Researcher: A tryptophan on a strand of our target, a MORN repeat protein from Flavobacteriaceae, shares the site with a cluster of acidic side chains. The binder is a nanobody.

The target sequence is: MNQSIIRPEKIRVDIENLEYWKTGTYTGVDYKYNGKPFTGFAVLGYYNNGQIEGEWEYHDGEKLGWEIDYYENGNIKEKTLTYGATSIVFYEYDEQGNIIDHGFVAPKTIYNECARLIGMQEIEEDD

The starting nanobody is: EVQLVESGGGVVQPGGSLRLSCVASRIIFQYVTMAWYRQTPGNQRDWLATIRPNGRASYADSVKGRFTVSRDNAKNTVYLQMNSLRPEDTALYYCRDRGYDYWGQGTLVTVSS

Modelled complex:
């Protein structure tokens, strides 16, 4: 019986194991994995206890989705929704998981474009 | 290509101040999160500060209250104001473009008598 992972949004690959594809002026470095445009999380490093320090989400080879930084205890330190090179919204947390800051740093129209691409709920745009 | 050019490093006495600059080219700077790091020989780069497109900033505990990061989107520039410098602040200082994951070549800060 095939025991393959059926949760592709949770696939993680160390960034040094991704295959350079191209560098776009707008999107940054795009990657392939096993000869195909990468979809998943690129892991940027580990703490000494094996906890992931940070990871960046990719969709069809492009940096698109969440950048997530972790505390050594495994709790999220910061997550930032990105679309290519654009930072859209961030959430910053303390070590106990409480939000200490958050907000949009790009227009909500850019947020909704990203949401459509990765299947998140769109938000109402202001007048 | 995207380039990041740090400047403003130099030699300063303990307790002194320096202002570092990082000029970015060929990026959509107004929407890119930028960060400052430093590195001493034989060690990993240490994160110091992050500044988001809207000017909101985060700091490492080791520099909170002494360093201030700021940005000027019209000049594609991020700054690091460093006050109350200590000998342990001696390092090569880098800016980082989180959106493109590019690094500058660094600017040297030496804190000594």
């Amino acid at each position: 019986m095939n025991q393959s992972i059926i949760r592709p949004e949770k696939i993680r690959v160390d960034i040094e194991n991704l295959e350079y594809w191209k560098t776009g002026t707008y999107t940054g470095v795009d990657y392939k994995y096993n000869g195909k445009p990468f979809t998943g999380f690129a892991v940027l490093g580990y703490y000494n206890n094996g906890q992931i320090e940070g990871e960046w989400e990719y969709h069809d080879g492009e940096k698109l989705g969440w950048e997530i930084d972790y505390y050594e205890n495994g709790n999220i330190k910061e997550k930032t929704l990105t679309y290519g090179a654009t930072s859209i919204v961030f959430y910053e947390y303390d070590e106990q998981g409480n939000i200490i800051d958050h907000g949009f740093v790009a227009p909500k129209t850019i947020y909704n474009e990203c949401a459509r691409l990765i299947g998140m709920q769109e938000i109402e745009e202001d007048d | 290509e995207v380039q990041l050019v740090e400047s403003g490093g130099g030699v300063v006495q303990p307790g002194g101040s320096l202002r570092l600059s990082c000029v970015a080219s060929r990026i959509i700077f107004q929407y890119v999160t930028m960060a400052w790091y430093r590195q001493t020989p034989g060690n990993q780069r240490d994160w110091l500060a992050t500044i988001r497109p809207n000017g909101r900033a985060s700091y490492a505990d080791s520099v909170k209250g002494r360093f201030t990061v700021s940005r000027d989107n019209a000049k594609n520039t991020v700054y690091l104001q460093m006050n109350s410098l200590r000998p342990e602040d001696t390092a090569l200082y880098y800016c980082r473009d989180r959106g493109y994951d590019y690094w500058g070549q660094g600017t040297l800060v030496t804190v000594s008598s």

Numbering runs sequentially along each chain, without an antibody scheme. How is each swap judged?

Modeller: Each design is compared with the running best, initially the starting nanobody. All structures and outcomes here are computed rather than measured.

Researcher: Is R52K, in CDR2, likely to be harmful to binding?

Modeller: Yes, likely harmful. Binder Arg52 forms salt bridges with target Glu78 and Glu92 and lies against Phe90 and Val105. Lysine keeps the charge but yields no reliable pose, suggesting that arginine's broad, flat tip matters too.

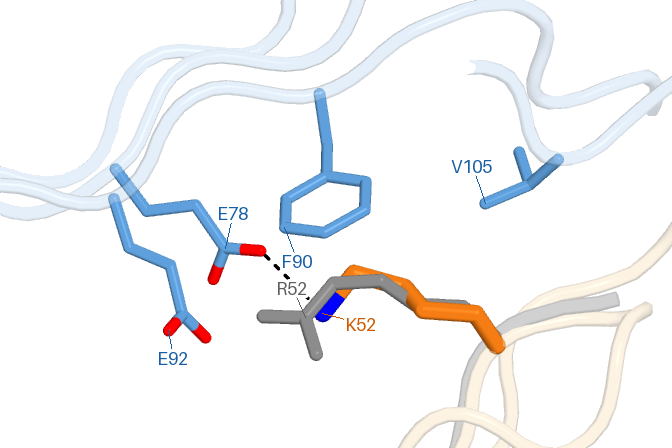
R52K near target Glu78, Phe90, Glu92 and Val105, with the old side chain gray, the new one orange and target residues blue. The close-ups each come from a single predicted structure, whose polar contacts are dashed; the description keeps to bonds found in a majority of the models.

Researcher: Is S58D deleterious to binding of the target?

Modeller: Yes, it is predicted to be deleterious. Ser58 in CDR2 hydrogen-bonds to target Glu92, and the aspartate design cannot be placed with confidence. Two neighbouring negative charges probably repel.

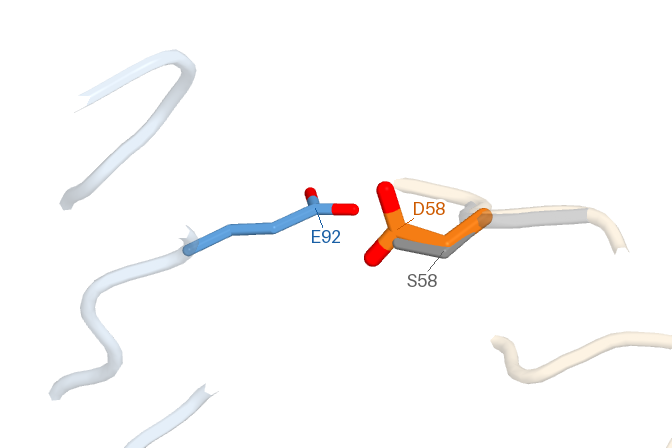
S58D laid onto the earlier design's pose, beside target Glu92.

Researcher: Is D101N, in CDR3, an upgrade?

Modeller: Yes, a large predicted upgrade, and it becomes the running best. Both side chains rest against target Trp56, so the contacts don't explain the gain. Asparagine has nearly the same shape without the charge, which may suit an aromatic neighbour on an acidic surface.

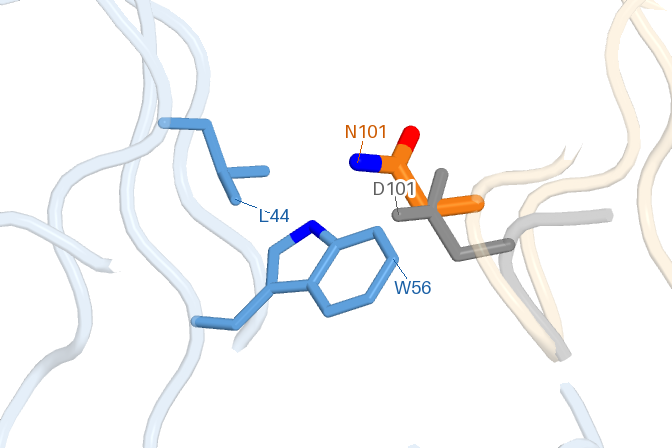
D101N beside target Leu44 and Trp56.

Researcher: Would trading the running best for the P53E design improve our hit?

Modeller: No, it is a large predicted setback. Pro53 in CDR2 sits against target Ser87 and Val105, whereas glutamate leaves the pose uncertain. A flexible, charged side chain is probably a poor substitute for that compact ring.

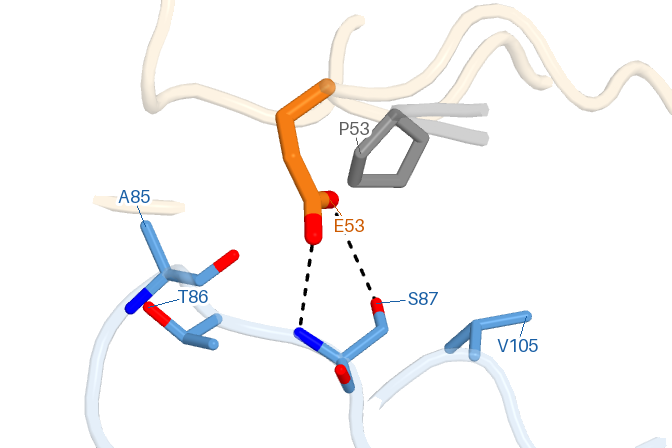
P53E with target Ala85, Thr86, Ser87 and Val105.

Researcher: Is V32L, in CDR1, likely to harm binding?

Modeller: No, likely neutral, so the running best stays. Either side chain touches target Ala85. Binder Tyr31 picks up target Pro107 and Ile110, while binder Tyr100 stops packing against target Thr25, with no clear net benefit.

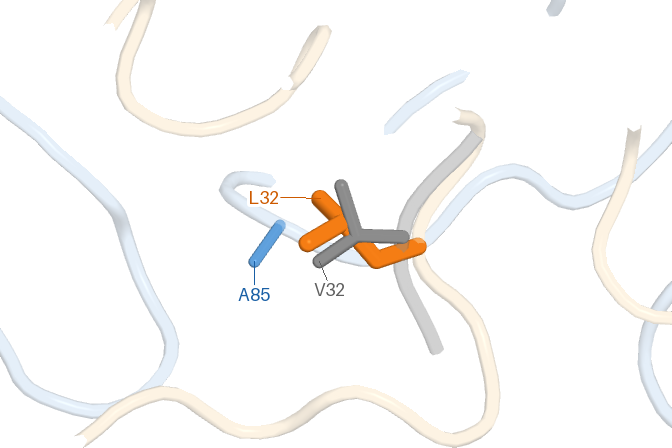
V32L beside target Ala85.

Researcher: Is N54I deleterious to binding?

Modeller: Yes, severely so in the prediction. Asn54 in CDR2 touches target Val105 and hydrogen-bonds to the backbone of Phe104. Isoleucine's side chain cannot make that bond, which may be why no dependable pose emerges.

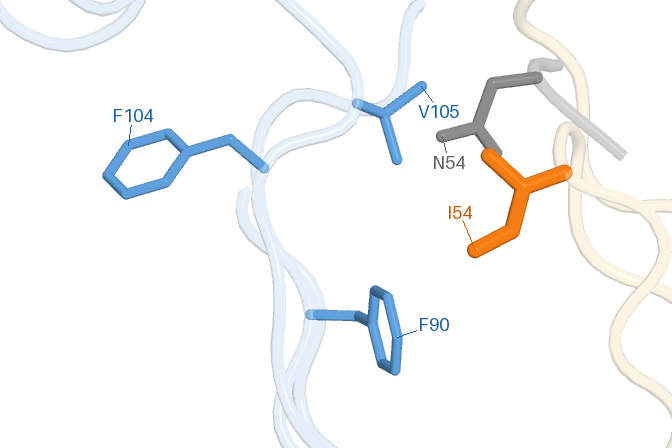
N54I with target Phe90, Phe104 and Val105.

Researcher: Is R52S an upgrade?

Modeller: No, a large predicted downgrade, with no trustworthy pose. In the running best, Arg52 pairs with target Glu78 and leans on Phe90 and Val105. Serine is uncharged and presumably too short to do either job.

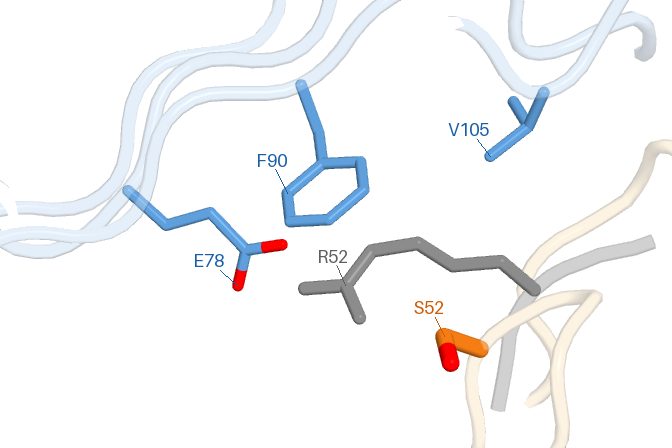
R52S with target Glu78, Phe90 and Val105.

Researcher: Would adopting Y31E improve our hit against the target?

Modeller: No, the prediction is a major setback. Tyr31 in CDR1 lies against target Thr86, and its backbone hydrogen-bonds to that of target Ser87. The glutamate design has no settled placement, perhaps because it both removes the ring and brings negative charge to an acidic target.

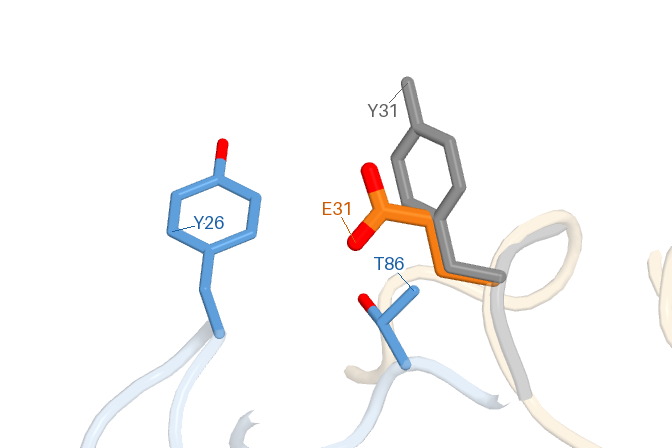
Y31E laid onto the earlier design's pose, near target Tyr26 and Thr86.

Researcher: Is R52E likely to be harmful?

Modeller: Yes, likely very harmful, and the pose becomes uncertain. The swap puts an acid where binder Arg52 pairs with target Glu78, plausibly turning attraction into repulsion.

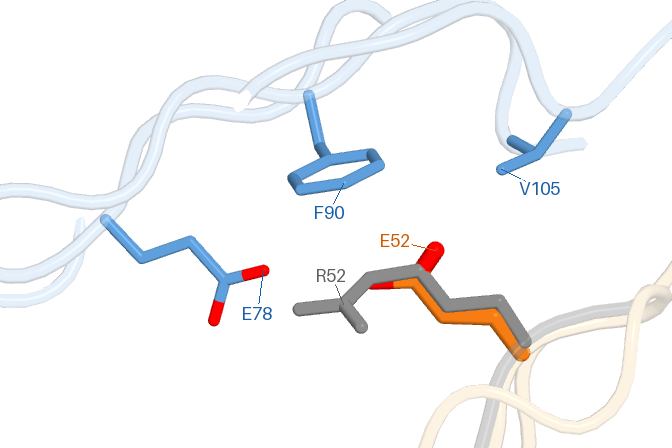
R52E with target Glu78, Phe90 and Val105.

Researcher: Is R56F, in CDR2, deleterious?

Modeller: Yes, it is modelled as deleterious. Phenylalanine keeps arginine's contact with target Phe90 but gives up a salt bridge to the target's Asp101 and a hydrogen bond to its His102 backbone. Aromatic packing apparently cannot make up for those polar links.

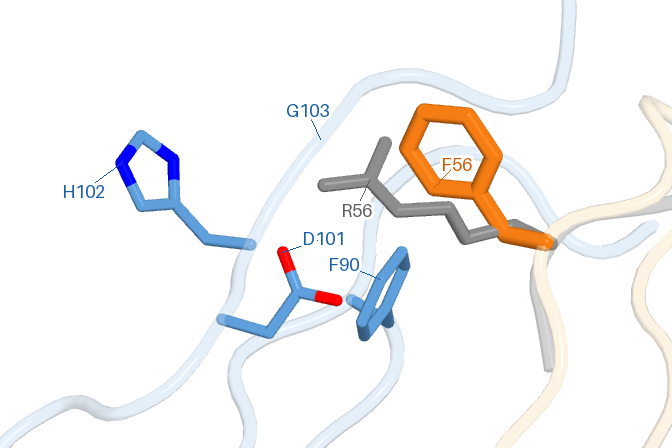
R56F with target Phe90, Asp101, His102 and Gly103.

Researcher: Is Y100L, in CDR3, an upgrade?

Modeller: No, a steep predicted downgrade. Binder Tyr100 lies over target Thr25 and Gly28 and hydrogen-bonds to the Thr25 backbone. Leucine touches target Thr27, Gly28, Gly84 and Ala85 but lacks that bond, and binder Arg98 loses a backbone hydrogen bond with target Lys63. Nonpolar contact alone seems insufficient here.

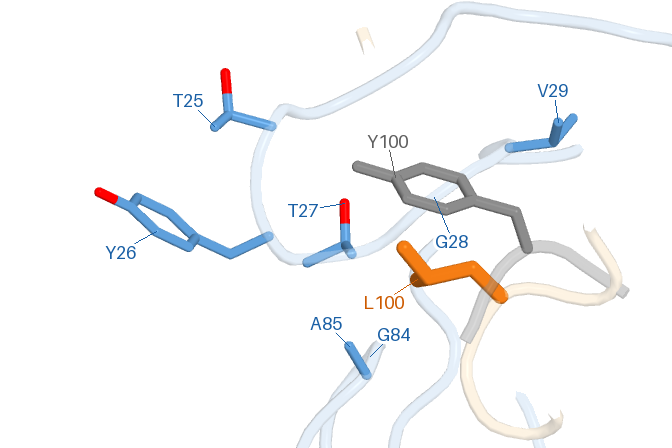
Y100L with target Thr25 through Val29, Gly84 and Ala85.

Researcher: Would replacing the running best with the R52Q design improve our hit?

Modeller: No, it is a large computed setback, without a convincing pose. Glutamine is fairly long and can donate hydrogen bonds, but it cannot form a salt bridge with target Glu78 and probably covers Phe90 and Val105 less well.

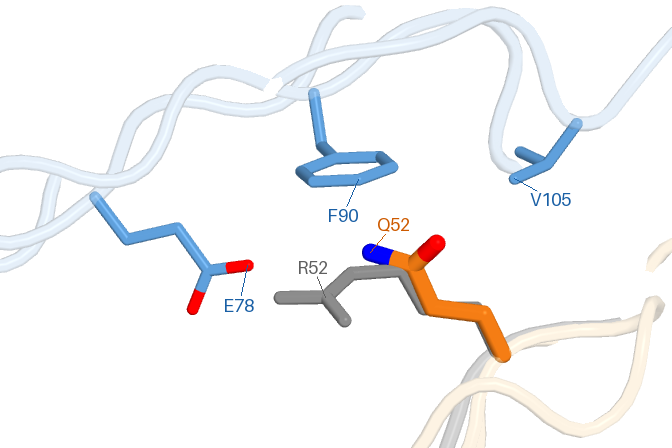
R52Q with target Glu78, Phe90 and Val105.

Researcher: Is I28N, in CDR1, likely to hurt binding?

Modeller: No, likely beneficial, and it joins D101N in the running best. Isoleucine touches target Thr25 and Tyr26, while asparagine keeps only Tyr26, so the contacts don't account for the gain. A polar side chain may simply be more comfortable against this target loop.

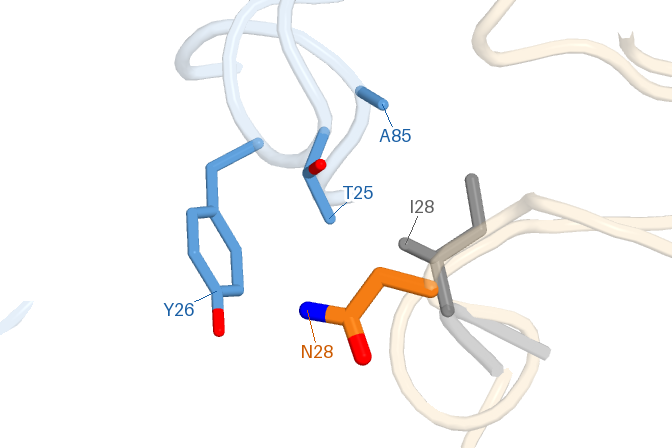
I28N with target Thr25, Tyr26 and Ala85.

Researcher: Is T33A deleterious to binding?

Modeller: Yes, it is expected to be. Thr33 in CDR1 hydrogen-bonds to target Ser87, which alanine only grazes. Binder Arg98 also trades its links to target Glu78 and Thr80 for a salt bridge with Asp69, so the cost may extend beyond the missing hydroxyl.

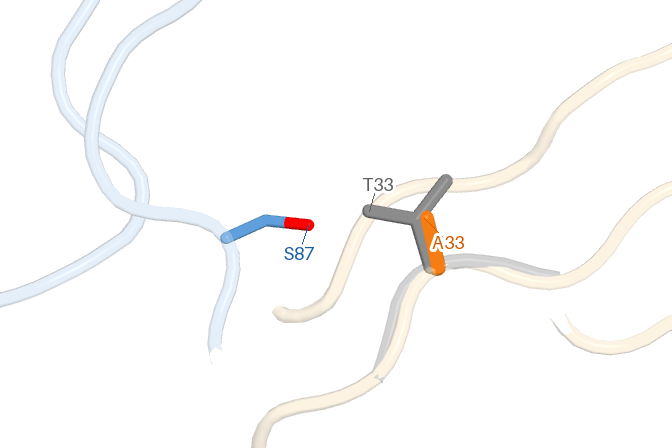
T33A beside target Ser87.

Researcher: Is P53L an upgrade?

Modeller: No, a large predicted downgrade. Leucine keeps proline's contact with target Val105 but loses Ser87. The backbone bond between binder Tyr31 and target Ser87 also goes, as does binder Val32's contact with target Ala85. Together with P53E, this suggests that proline's compact, rigid shape helps seat the loops.

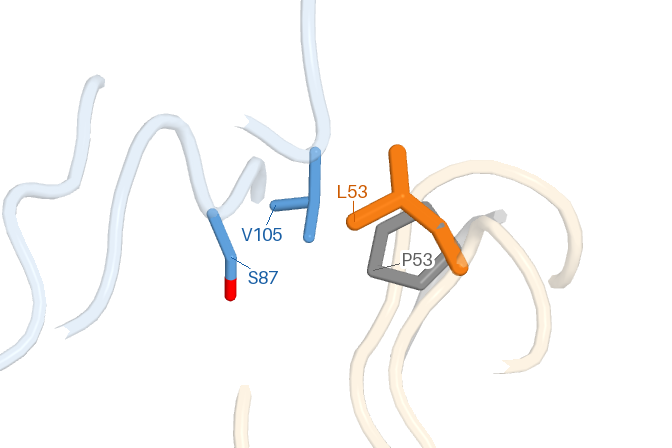
P53L with target Ser87 and Val105.

Researcher: Would going back to aspartate with N101D improve our hit?

Modeller: No, it is a large predicted setback. The contact with target Trp56 persists, while binder Arg98 loses its hydrogen bond to target Thr80 and binder Tyr31 gains a contact with target Ala106. Asparagine is now preferred in two backgrounds, which supports the idea that negative charge is unwelcome here.

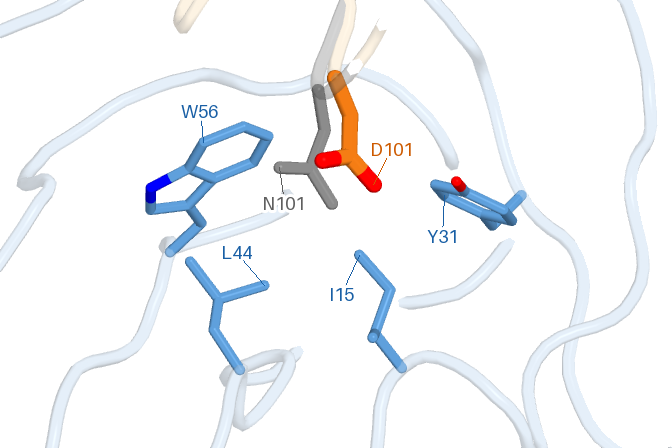
N101D with the target's Ile15, Tyr31, Leu44 and Trp56.

Researcher: Is R52K likely to be harmful on the present running best?

Modeller: Yes, likely very harmful. This time lysine has a pose and keeps the salt bridge with target Glu78, but it loses arginine's packing against Phe90 and Val105. Binder Ser58 also lets go of target Glu92, and binder Arg98 of target Glu78 and Thr80. Charge appears to be only part of what arginine supplies.

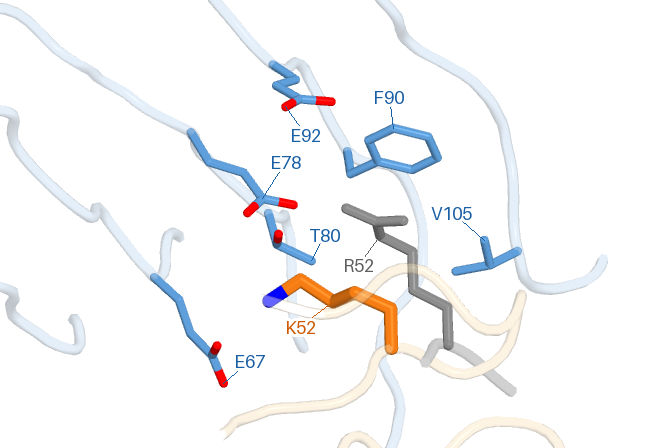
R52K with target Glu67, Glu78, Thr80, Phe90, Glu92 and Val105.

Researcher: Is Y31F deleterious to binding?

Modeller: No, it is predicted to be neutral, and the running best keeps tyrosine. Phenylalanine preserves both the packing against target Thr86 and the backbone bond with Ser87, so the hydroxyl looks dispensable.

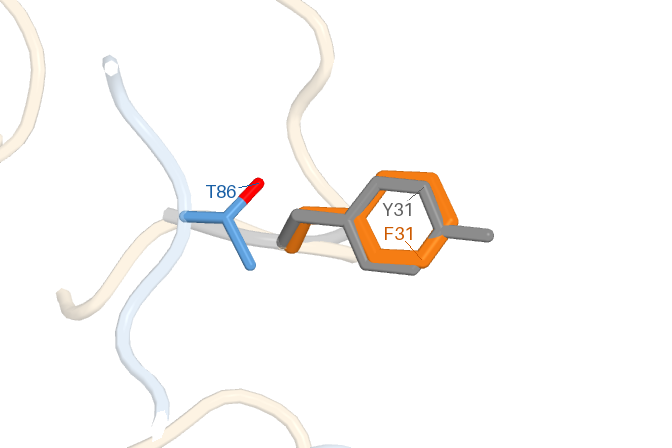
Y31F beside target Thr86.

Researcher: Is V32I an upgrade?

Modeller: Yes, a predicted upgrade, and it is carried forward. Isoleucine still touches target Ala85, while binder Tyr100 stops packing against target Thr25 and gains a hydrogen bond to the Gly24 backbone. Since leucine is neutral in an earlier background, extra bulk may help only when it retains valine's branching next to the backbone.

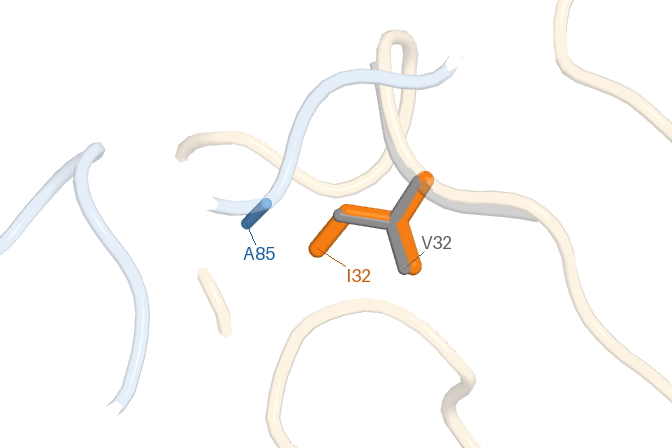
V32I beside target Ala85.

Researcher: Which design is best overall?

Modeller: The I28N/V32I/D101N design, which has a confidently modelled interface and is predicted to be far better than the start.

Its sequence is: EVQLVESGGGVVQPGGSLRLSCVASRINFQYITMAWYRQTPGNQRDWLATIRPNGRASYADSVKGRFTVSRDNAKNTVYLQMNSLRPEDTALYYCRDRGYNYWGQGTLVTVSS

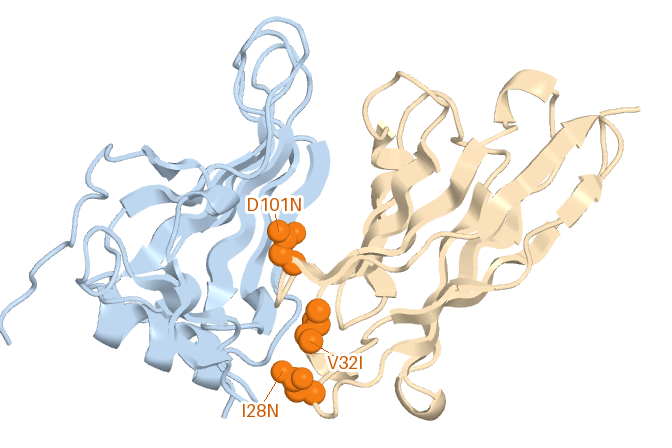
The whole final complex, with the target pale blue, the binder pale orange and the I28N/V32I/D101N side chains as orange spheres.

Researcher: What does this target want from a binder?

Modeller: The predictions favor arginines facing its acids. Binder Arg52 pairs with target Glu78 while covering Phe90 and Val105, and lysine, glutamine, serine and glutamate all fall short. Binder Arg56 reaches target Asp101. Binder Arg98 pairs with target Glu67 and Glu78, though no swap tests it directly.

They also favor hydrogen-bonding side chains at binder Thr33, Asn54, Ser58 and Tyr100, and neutral asparagines at binder positions 28 and 101. In the final model, Asn28 bonds to the target's Thr25 backbone and Asn101 rests on its Trp56. For packing, the binder does best with proline at 53, isoleucine at 32 and an aromatic ring at 31, either tyrosine or phenylalanine.

The predictions argue against placing acids at binder positions 31, 52, 53, 58 or 101, and against trading a hydrogen bond or salt bridge for a purely hydrophobic side chain.